# Tuning a nanobody against a RelE/ParE family toxin

The target is a type II toxin-antitoxin system toxin of the RelE/ParE family, from Longimicrobium sp. The site is mostly helical, with a little strand alongside, and the binder is a 124-residue nanobody.

Target sequence: MAHRLIWSTRATADLQRIAQYIKRDSAATAEIVLTKVTGLVRRLQRFPLSGRIVPEWEQVAYREIIVYDYRIIYKVGLDTASIITIMHARRRFPKRPPRVRFPS

Starting nanobody: EVQLVESGGGLVRAGGSLRLSCAASLRFFSDPLRSIGWFRQDPGKEREFVAAIARQINFTSYPDSVKGRFTISKDNARNAVYLQMNNLKPEDTAVYYCAVSDIVSIRSGTYDYWGQGTQVTVSS

Folding the sequences together gives this model.
């Protein structure tokens, strides 16, 4: 049974910012990155445990997939996969999972 | 269930304009990170990408053949997406399809939901 995929408002804004940044140099590259990111995230509906557990945090429900230089952070629930944030892999990692909002 | 209905096709002289509409059942366009695309097809050919929009990240994409002439836009209040086609050429003659994907893409194979199509004919 597939998990329901939910994007937080923060994760959506992160992806938008990343795409716009790349697009300034290459629209074709921005499309490739967006296709790869959204395609990998869609696969979490069938394979929610495919990302590795976020090693920096104690809560095992938080997982990540890494694509290019980005960490896609998500939380696995009973029947959901919630995309929490997308951050550059070289950024300082927060000590605790960020609190995020989801669109109603 | 998702249903997509295209409208606005027709016959127009070269240099003219048309506006195609794609309406979806339910509040389909409020879902995050869905990509809506327009494709066109001549008989016996594969579908050609024309325009795409990923609404939540303000992403639009066009091939060079229509860039500057075609504009994709959305109307959240009407739950609809539009394709404004200006300076039409006979080469733009085709059946135009609206389609939706759960990933951002310009490739027709990634689109899961398709409308029935609307004919656009551009005469010399």

Numbering runs sequentially along each chain rather than by an antibody scheme. Every structure and outcome here is computed, not measured.

At the start, the binder's CDR1 sets P32 and L33 against target W7. In CDR2, I57 and F59 share target L34, while CDR3 lies along target E31 to R42. Each trial changes the working design, meaning the best so far.

## Trial 1: N58D

Would you rate N58D as positive, negative or null for predicted affinity? Null, most likely. Binder N58 only grazes target Q16 and Q20, and aspartate does the same, so the new charge seems to have little to act on. The starting sequence remains the working design.

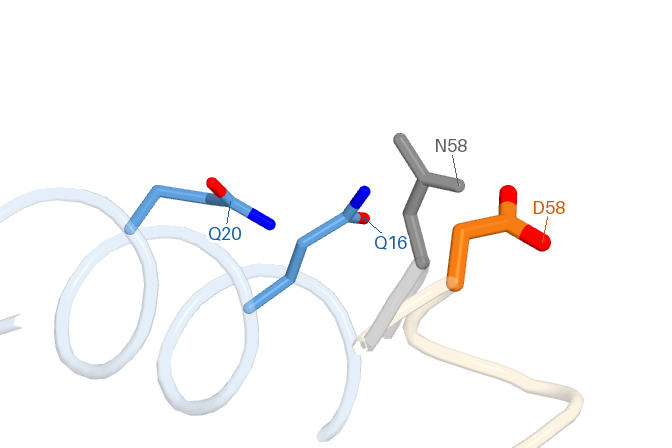
N58D beside target Q16 and Q20, with the old side chain gray, the new one orange and target residues blue. Here and below, any dashes link polar atoms that lie close in one sampled model; the text follows the consensus of the predictions, so the two can differ.

## Trial 2: F59K

Is the F59K variant's predicted binding stronger or weaker? Weaker. Binder F59 rests against target E31 and L34, and with lysine the model cannot place the binder reliably. Lysine could in principle pair with E31, but a broad, nonpolar ring probably suits this surface better. F59 stays.

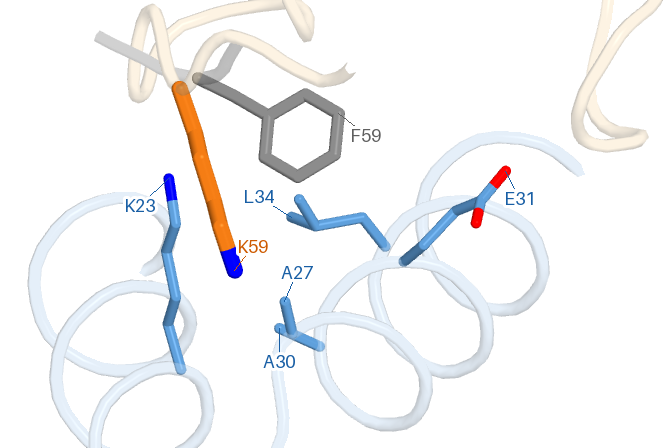
F59K laid onto the earlier pose, with target E31, L34 and their neighbors.

## Trial 3: N58G

Is N58G bad news for predicted binding? No, neither good nor bad. Glycine loses the faint touch on target Q16 and keeps the one on Q20, while the salt bridge to target R42 passes from binder D112 to D31. The side chain at 58 appears to matter little here, and the swap is not kept.

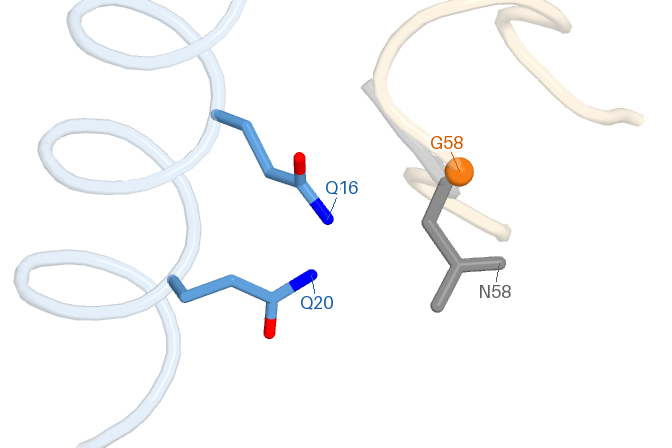
N58G with target Q16 and Q20.

## Trial 4: L33Q and I57T

How would you rate L33Q with I57T for predicted affinity? Negative, most likely. Binder L33 lies against target W7 and L15, and I57 against L15, Q16 and L34. The variant has no dependable pose. Polar groups plausibly suit this greasy patch poorly, though either swap could be responsible. Both are dropped.

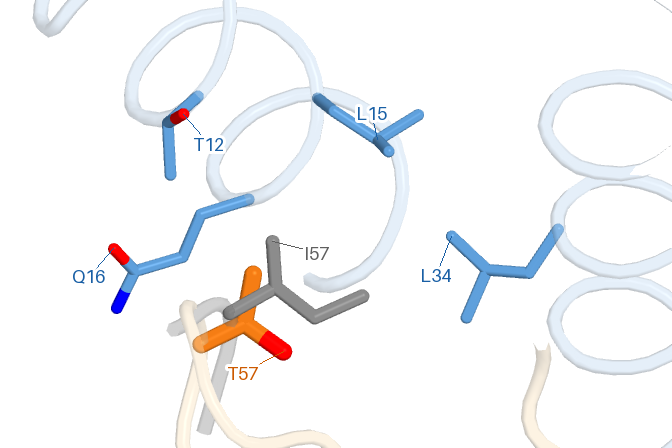
I57T laid onto the earlier pose, with target T12, L15, Q16 and L34.

## Trial 5: D102L and I106F

Do D102L and I106F make predicted binding stronger or weaker? Much stronger. Binder L102 meets target R42, as aspartate did, and F106 takes over from isoleucine against target E31. Binder N58 gains a backbone hydrogen bond to target Q20, while D112 loses its salt bridge to R42.

Arginine and glutamate carry their charges on hydrocarbon stems, which the new side chains may cover well. Neither swap can claim the credit alone, and both enter the working design.

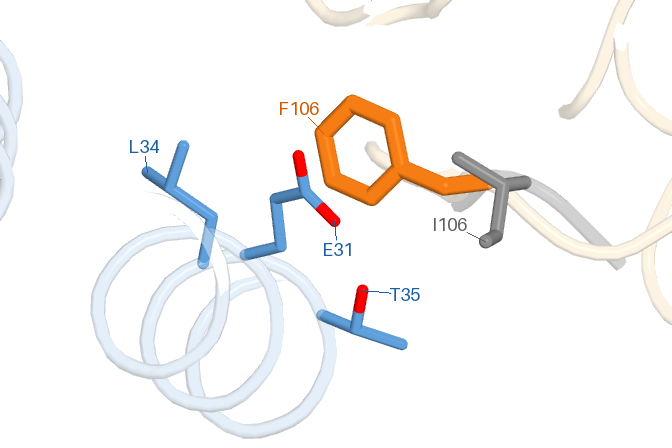
I106F with target E31, L34 and T35.

## Trial 6: I57Y and I103V

Are I57Y and I103V bad news for predicted binding? Yes, very bad. Binder I57 sits among target L15, Q16 and L34, and I103 spans target T38, G39 and R42. With the swaps, the pose becomes uncertain. Tyrosine may crowd its spot, valine may fall short, or both. The isoleucines stay.

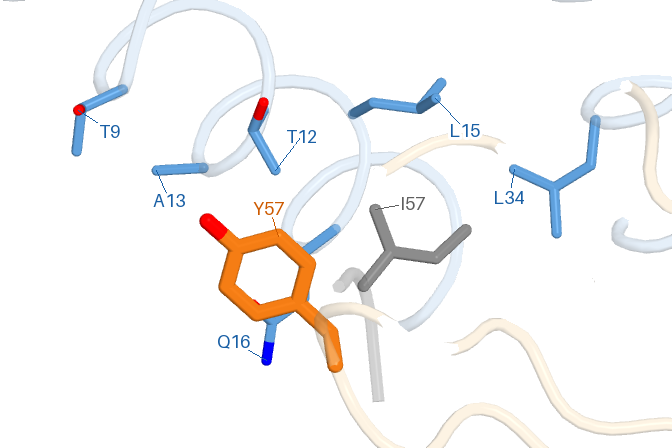
I57Y laid onto the earlier pose, with target L15, Q16, L34 and their neighbors.

## Trial 7: V104F

Is V104F positive, negative or null for predicted affinity? Strongly negative, most likely. Binder V104 nestles against target L34 and T38, with backbone hydrogen bonds to T35 and T38. Phenylalanine touches E31 and L34 instead and keeps the bond to T35, but loses T38. The N58 bond to target Q20 also goes. The ring seems too bulky for a loop lying this close, so valine stays.

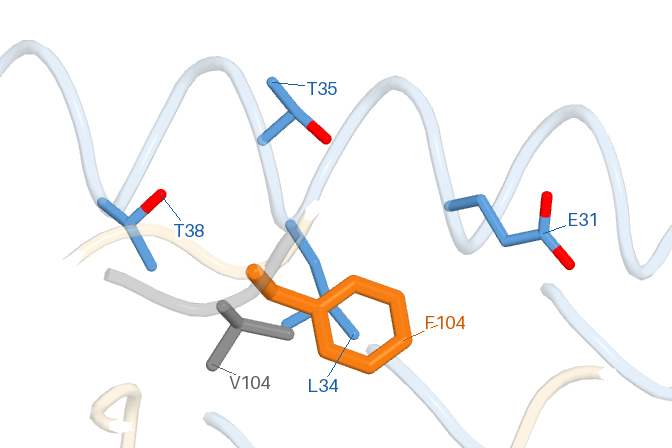
V104F with target E31, L34, T35 and T38.

## Trial 8: L33P

Is the L33P variant expected to bind more strongly or more weakly? Far more weakly. Binder L33 reaches target W7 and L15, and with proline no reliable pose emerges. Proline is shorter and restricts the backbone, which this particular design may not accommodate. The swap is set aside.

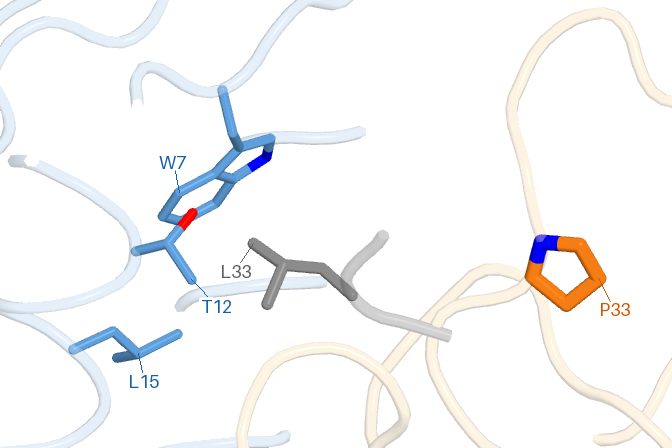
L33P laid onto the earlier pose, with target W7, T12 and L15.

## Trial 9: L33V and L102R

Do L33V and L102R spell trouble for predicted binding? Yes, serious trouble. The binder's leucines touch target W7 and L15 from position 33 and target R42 from 102, and the variant's placement is uncertain. Arginine at 102 would face another positive charge, and valine shortens the reach of 33, but their effects cannot be separated. Neither is kept.

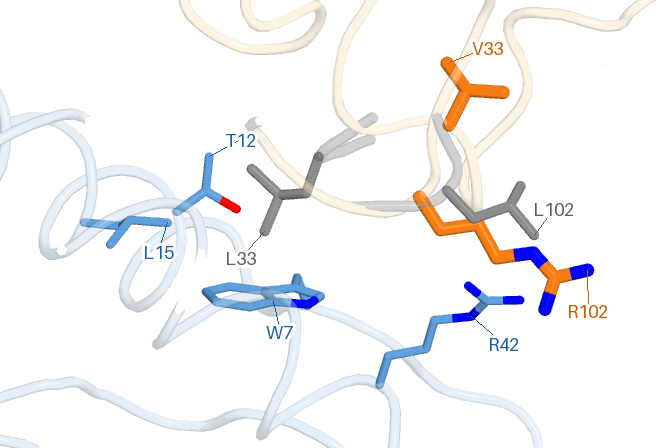
L33V and L102R laid onto the earlier pose, with target W7, T12, L15 and R42.

## Trial 10: I103S and F106R

What rating would you give I103S with F106R for predicted affinity? Negative, most likely. Binder R106 forms a salt bridge with target E31, where the ring lay before. However, S103 keeps only target T38, losing G39 and R42, and binder V104 loses its backbone bonds to T35 and T38. The new charge pair apparently cannot make up for a loosened CDR3, and both swaps are dropped.

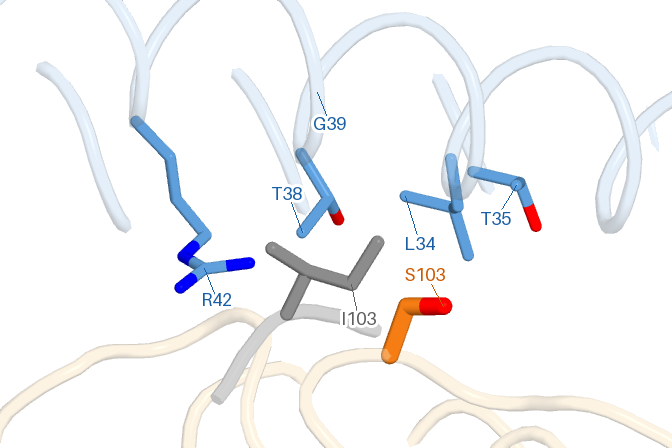
I103S with target T38, G39, R42 and their neighbors.

## Trial 11: I57P

Stronger or weaker: what is the prediction for I57P? Far weaker. Proline touches the same target residues as isoleucine, L15, Q16 and L34, so those contacts do not explain the drop. Binder N58 shifts its backbone bond from target Q20 to Q16, hinting that proline reshapes CDR2. I57 stays.

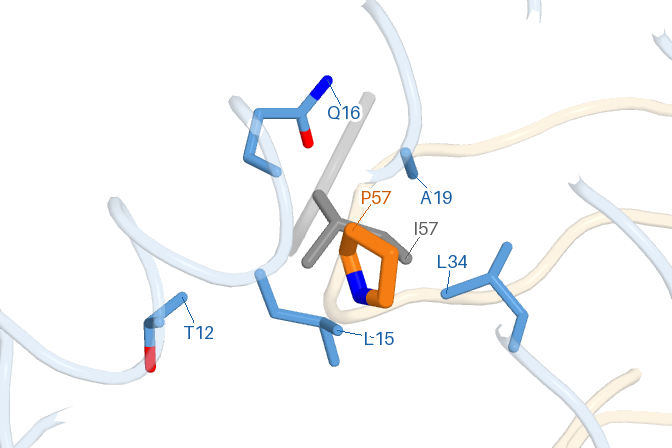
I57P with target L15, Q16, L34 and their neighbors.

## Trial 12: T60D

Is T60D bad news for predicted binding? No, it's good news. Binder T60 makes a backbone hydrogen bond to target K23. Aspartate keeps that bond and adds a salt bridge to the same lysine, probably helping because it supplies an opposite charge without costing other contacts. D60 joins the working design.

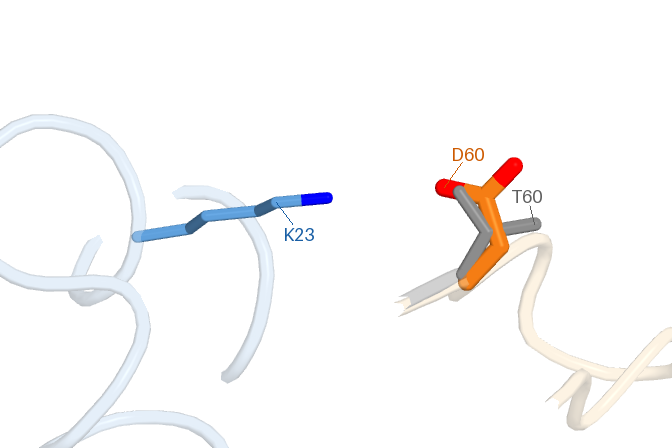
T60D with target K23.

## Trial 13: Q56L

Would you call Q56L positive, negative or null for predicted affinity? Null, most likely. Binder Q56 only brushes target T12 and Q16, whereas leucine settles against W7 and T12. Other contacts shift too: binder L33 picks up target R42, L102 loses it, and I103 leaves T38 and G39. Gains and losses seem to cancel, and Q56 stays.

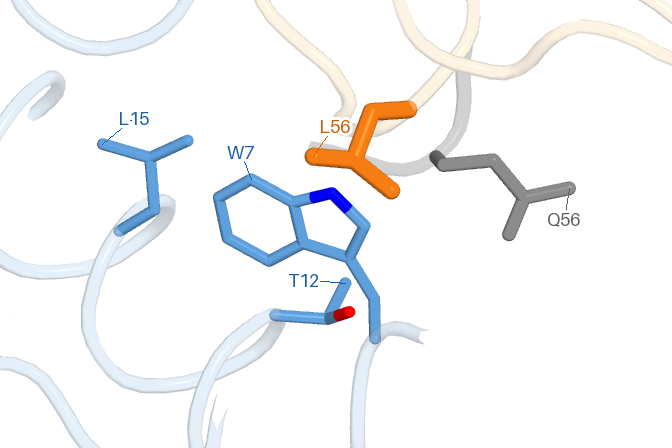
Q56L with target W7, T12 and L15.

## Trial 14: L33P

With D60 in place, does L33P make predicted binding stronger or weaker? Stronger. In this working design, binder L33 touches only target W7, and proline holds that contact. The contacts do not explain the reversal from trial 8, whose variant differs only in having T60. Perhaps a stiffer CDR1 helps once D60 anchors CDR2. P33 is carried forward.

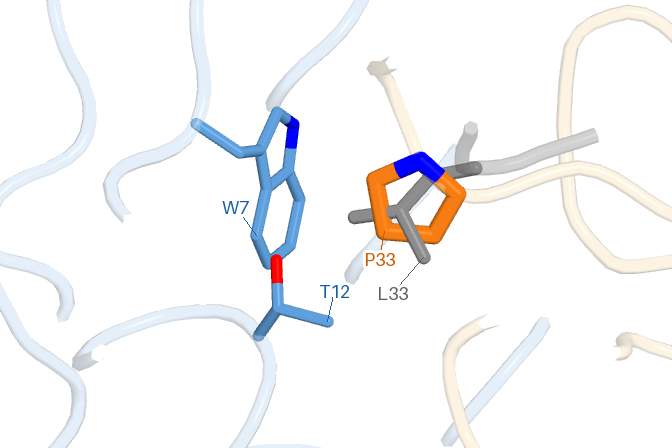
L33P with target W7 and T12.

## Trial 15: L102F

Is L102F unwelcome news for predicted binding? Yes, it is. Phenylalanine meets target R42, as leucine does, but CDR1 rearranges. Binder P32 and P33 leave target W7, while D31 touches target L5 and forms a salt bridge with R42. The larger ring may dislodge the neighboring loop, so L102 stays.

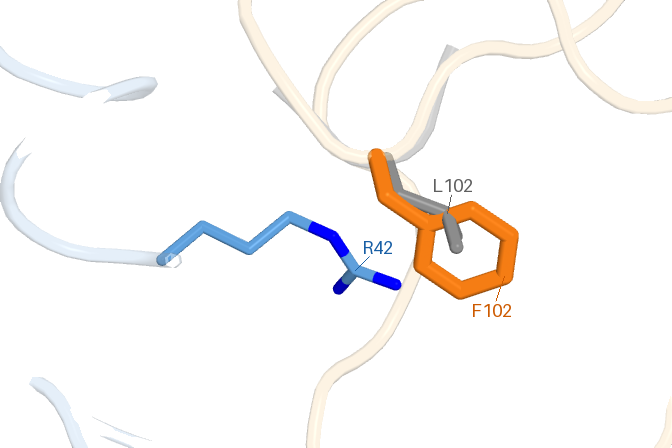
L102F with target R42.

## Trial 16: D31F and I103L

How do D31F and I103L rate for predicted affinity? Negative, most likely. Binder position 31 has no lasting target contact before or after. Leucine at 103 keeps target T38 but loses G39 and R42, while binder F106 gains target L34. The changed branching at 103 is the likelier cause, though it is not isolated. Neither swap is kept.

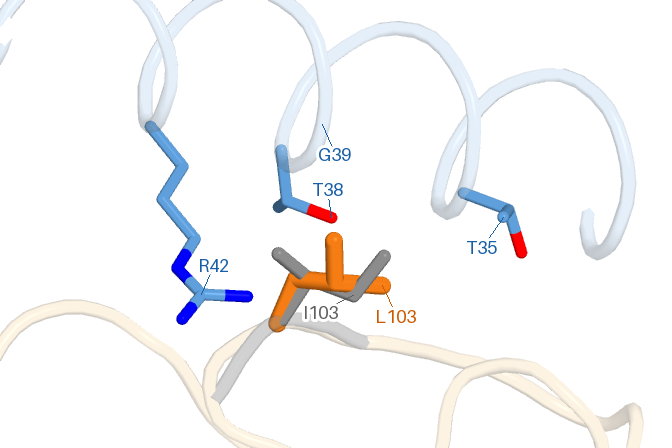
I103L with target T35, T38, G39 and R42.

## The resulting design

The best design comes from trial 14 and carries L33P, T60D, D102L and I106F. It is predicted to bind far better than the start, with a confidently modelled interface.

Final nanobody: EVQLVESGGGLVRAGGSLRLSCAASLRFFSDPPRSIGWFRQDPGKEREFVAAIARQINFDSYPDSVKGRFTISKDNARNAVYLQMNNLKPEDTAVYYCAVSLIVSFRSGTYDYWGQGTQVTVSS

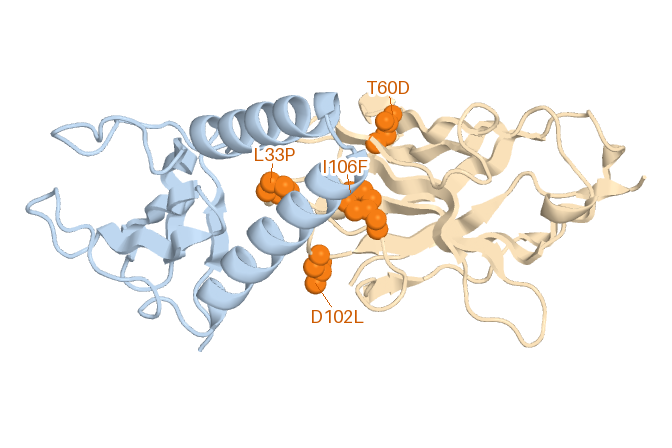
The final complex, target pale blue and binder pale orange, with side chains that differ from the start as orange spheres.

## What this target wants

The predictions favor closely fitted nonpolar side chains. In CDR2, binder I57 sits against target L15, Q16 and L34, and aromatic F59 spreads over A19, K23, A30, E31 and L34. In CDR3, I103 spans target T38, G39 and R42, while compact V104 permits backbone bonds to T35 and T38. Binder L102 and F106, favored as a pair, cover target R42 and E31.

An acidic side chain at binder 60 complements target K23. Binder P32 and P33 cover target W7, though proline at 33 is favored only with D60 present. Positions 56 and 58 tolerate the swaps tried.

The predictions argue against proline at 57, lysine at 59 and aromatic bulk at 102 or 104. Replacing I103 also looks risky, although it is only tested alongside other swaps. A new salt bridge appears worthwhile only when the surrounding packing survives.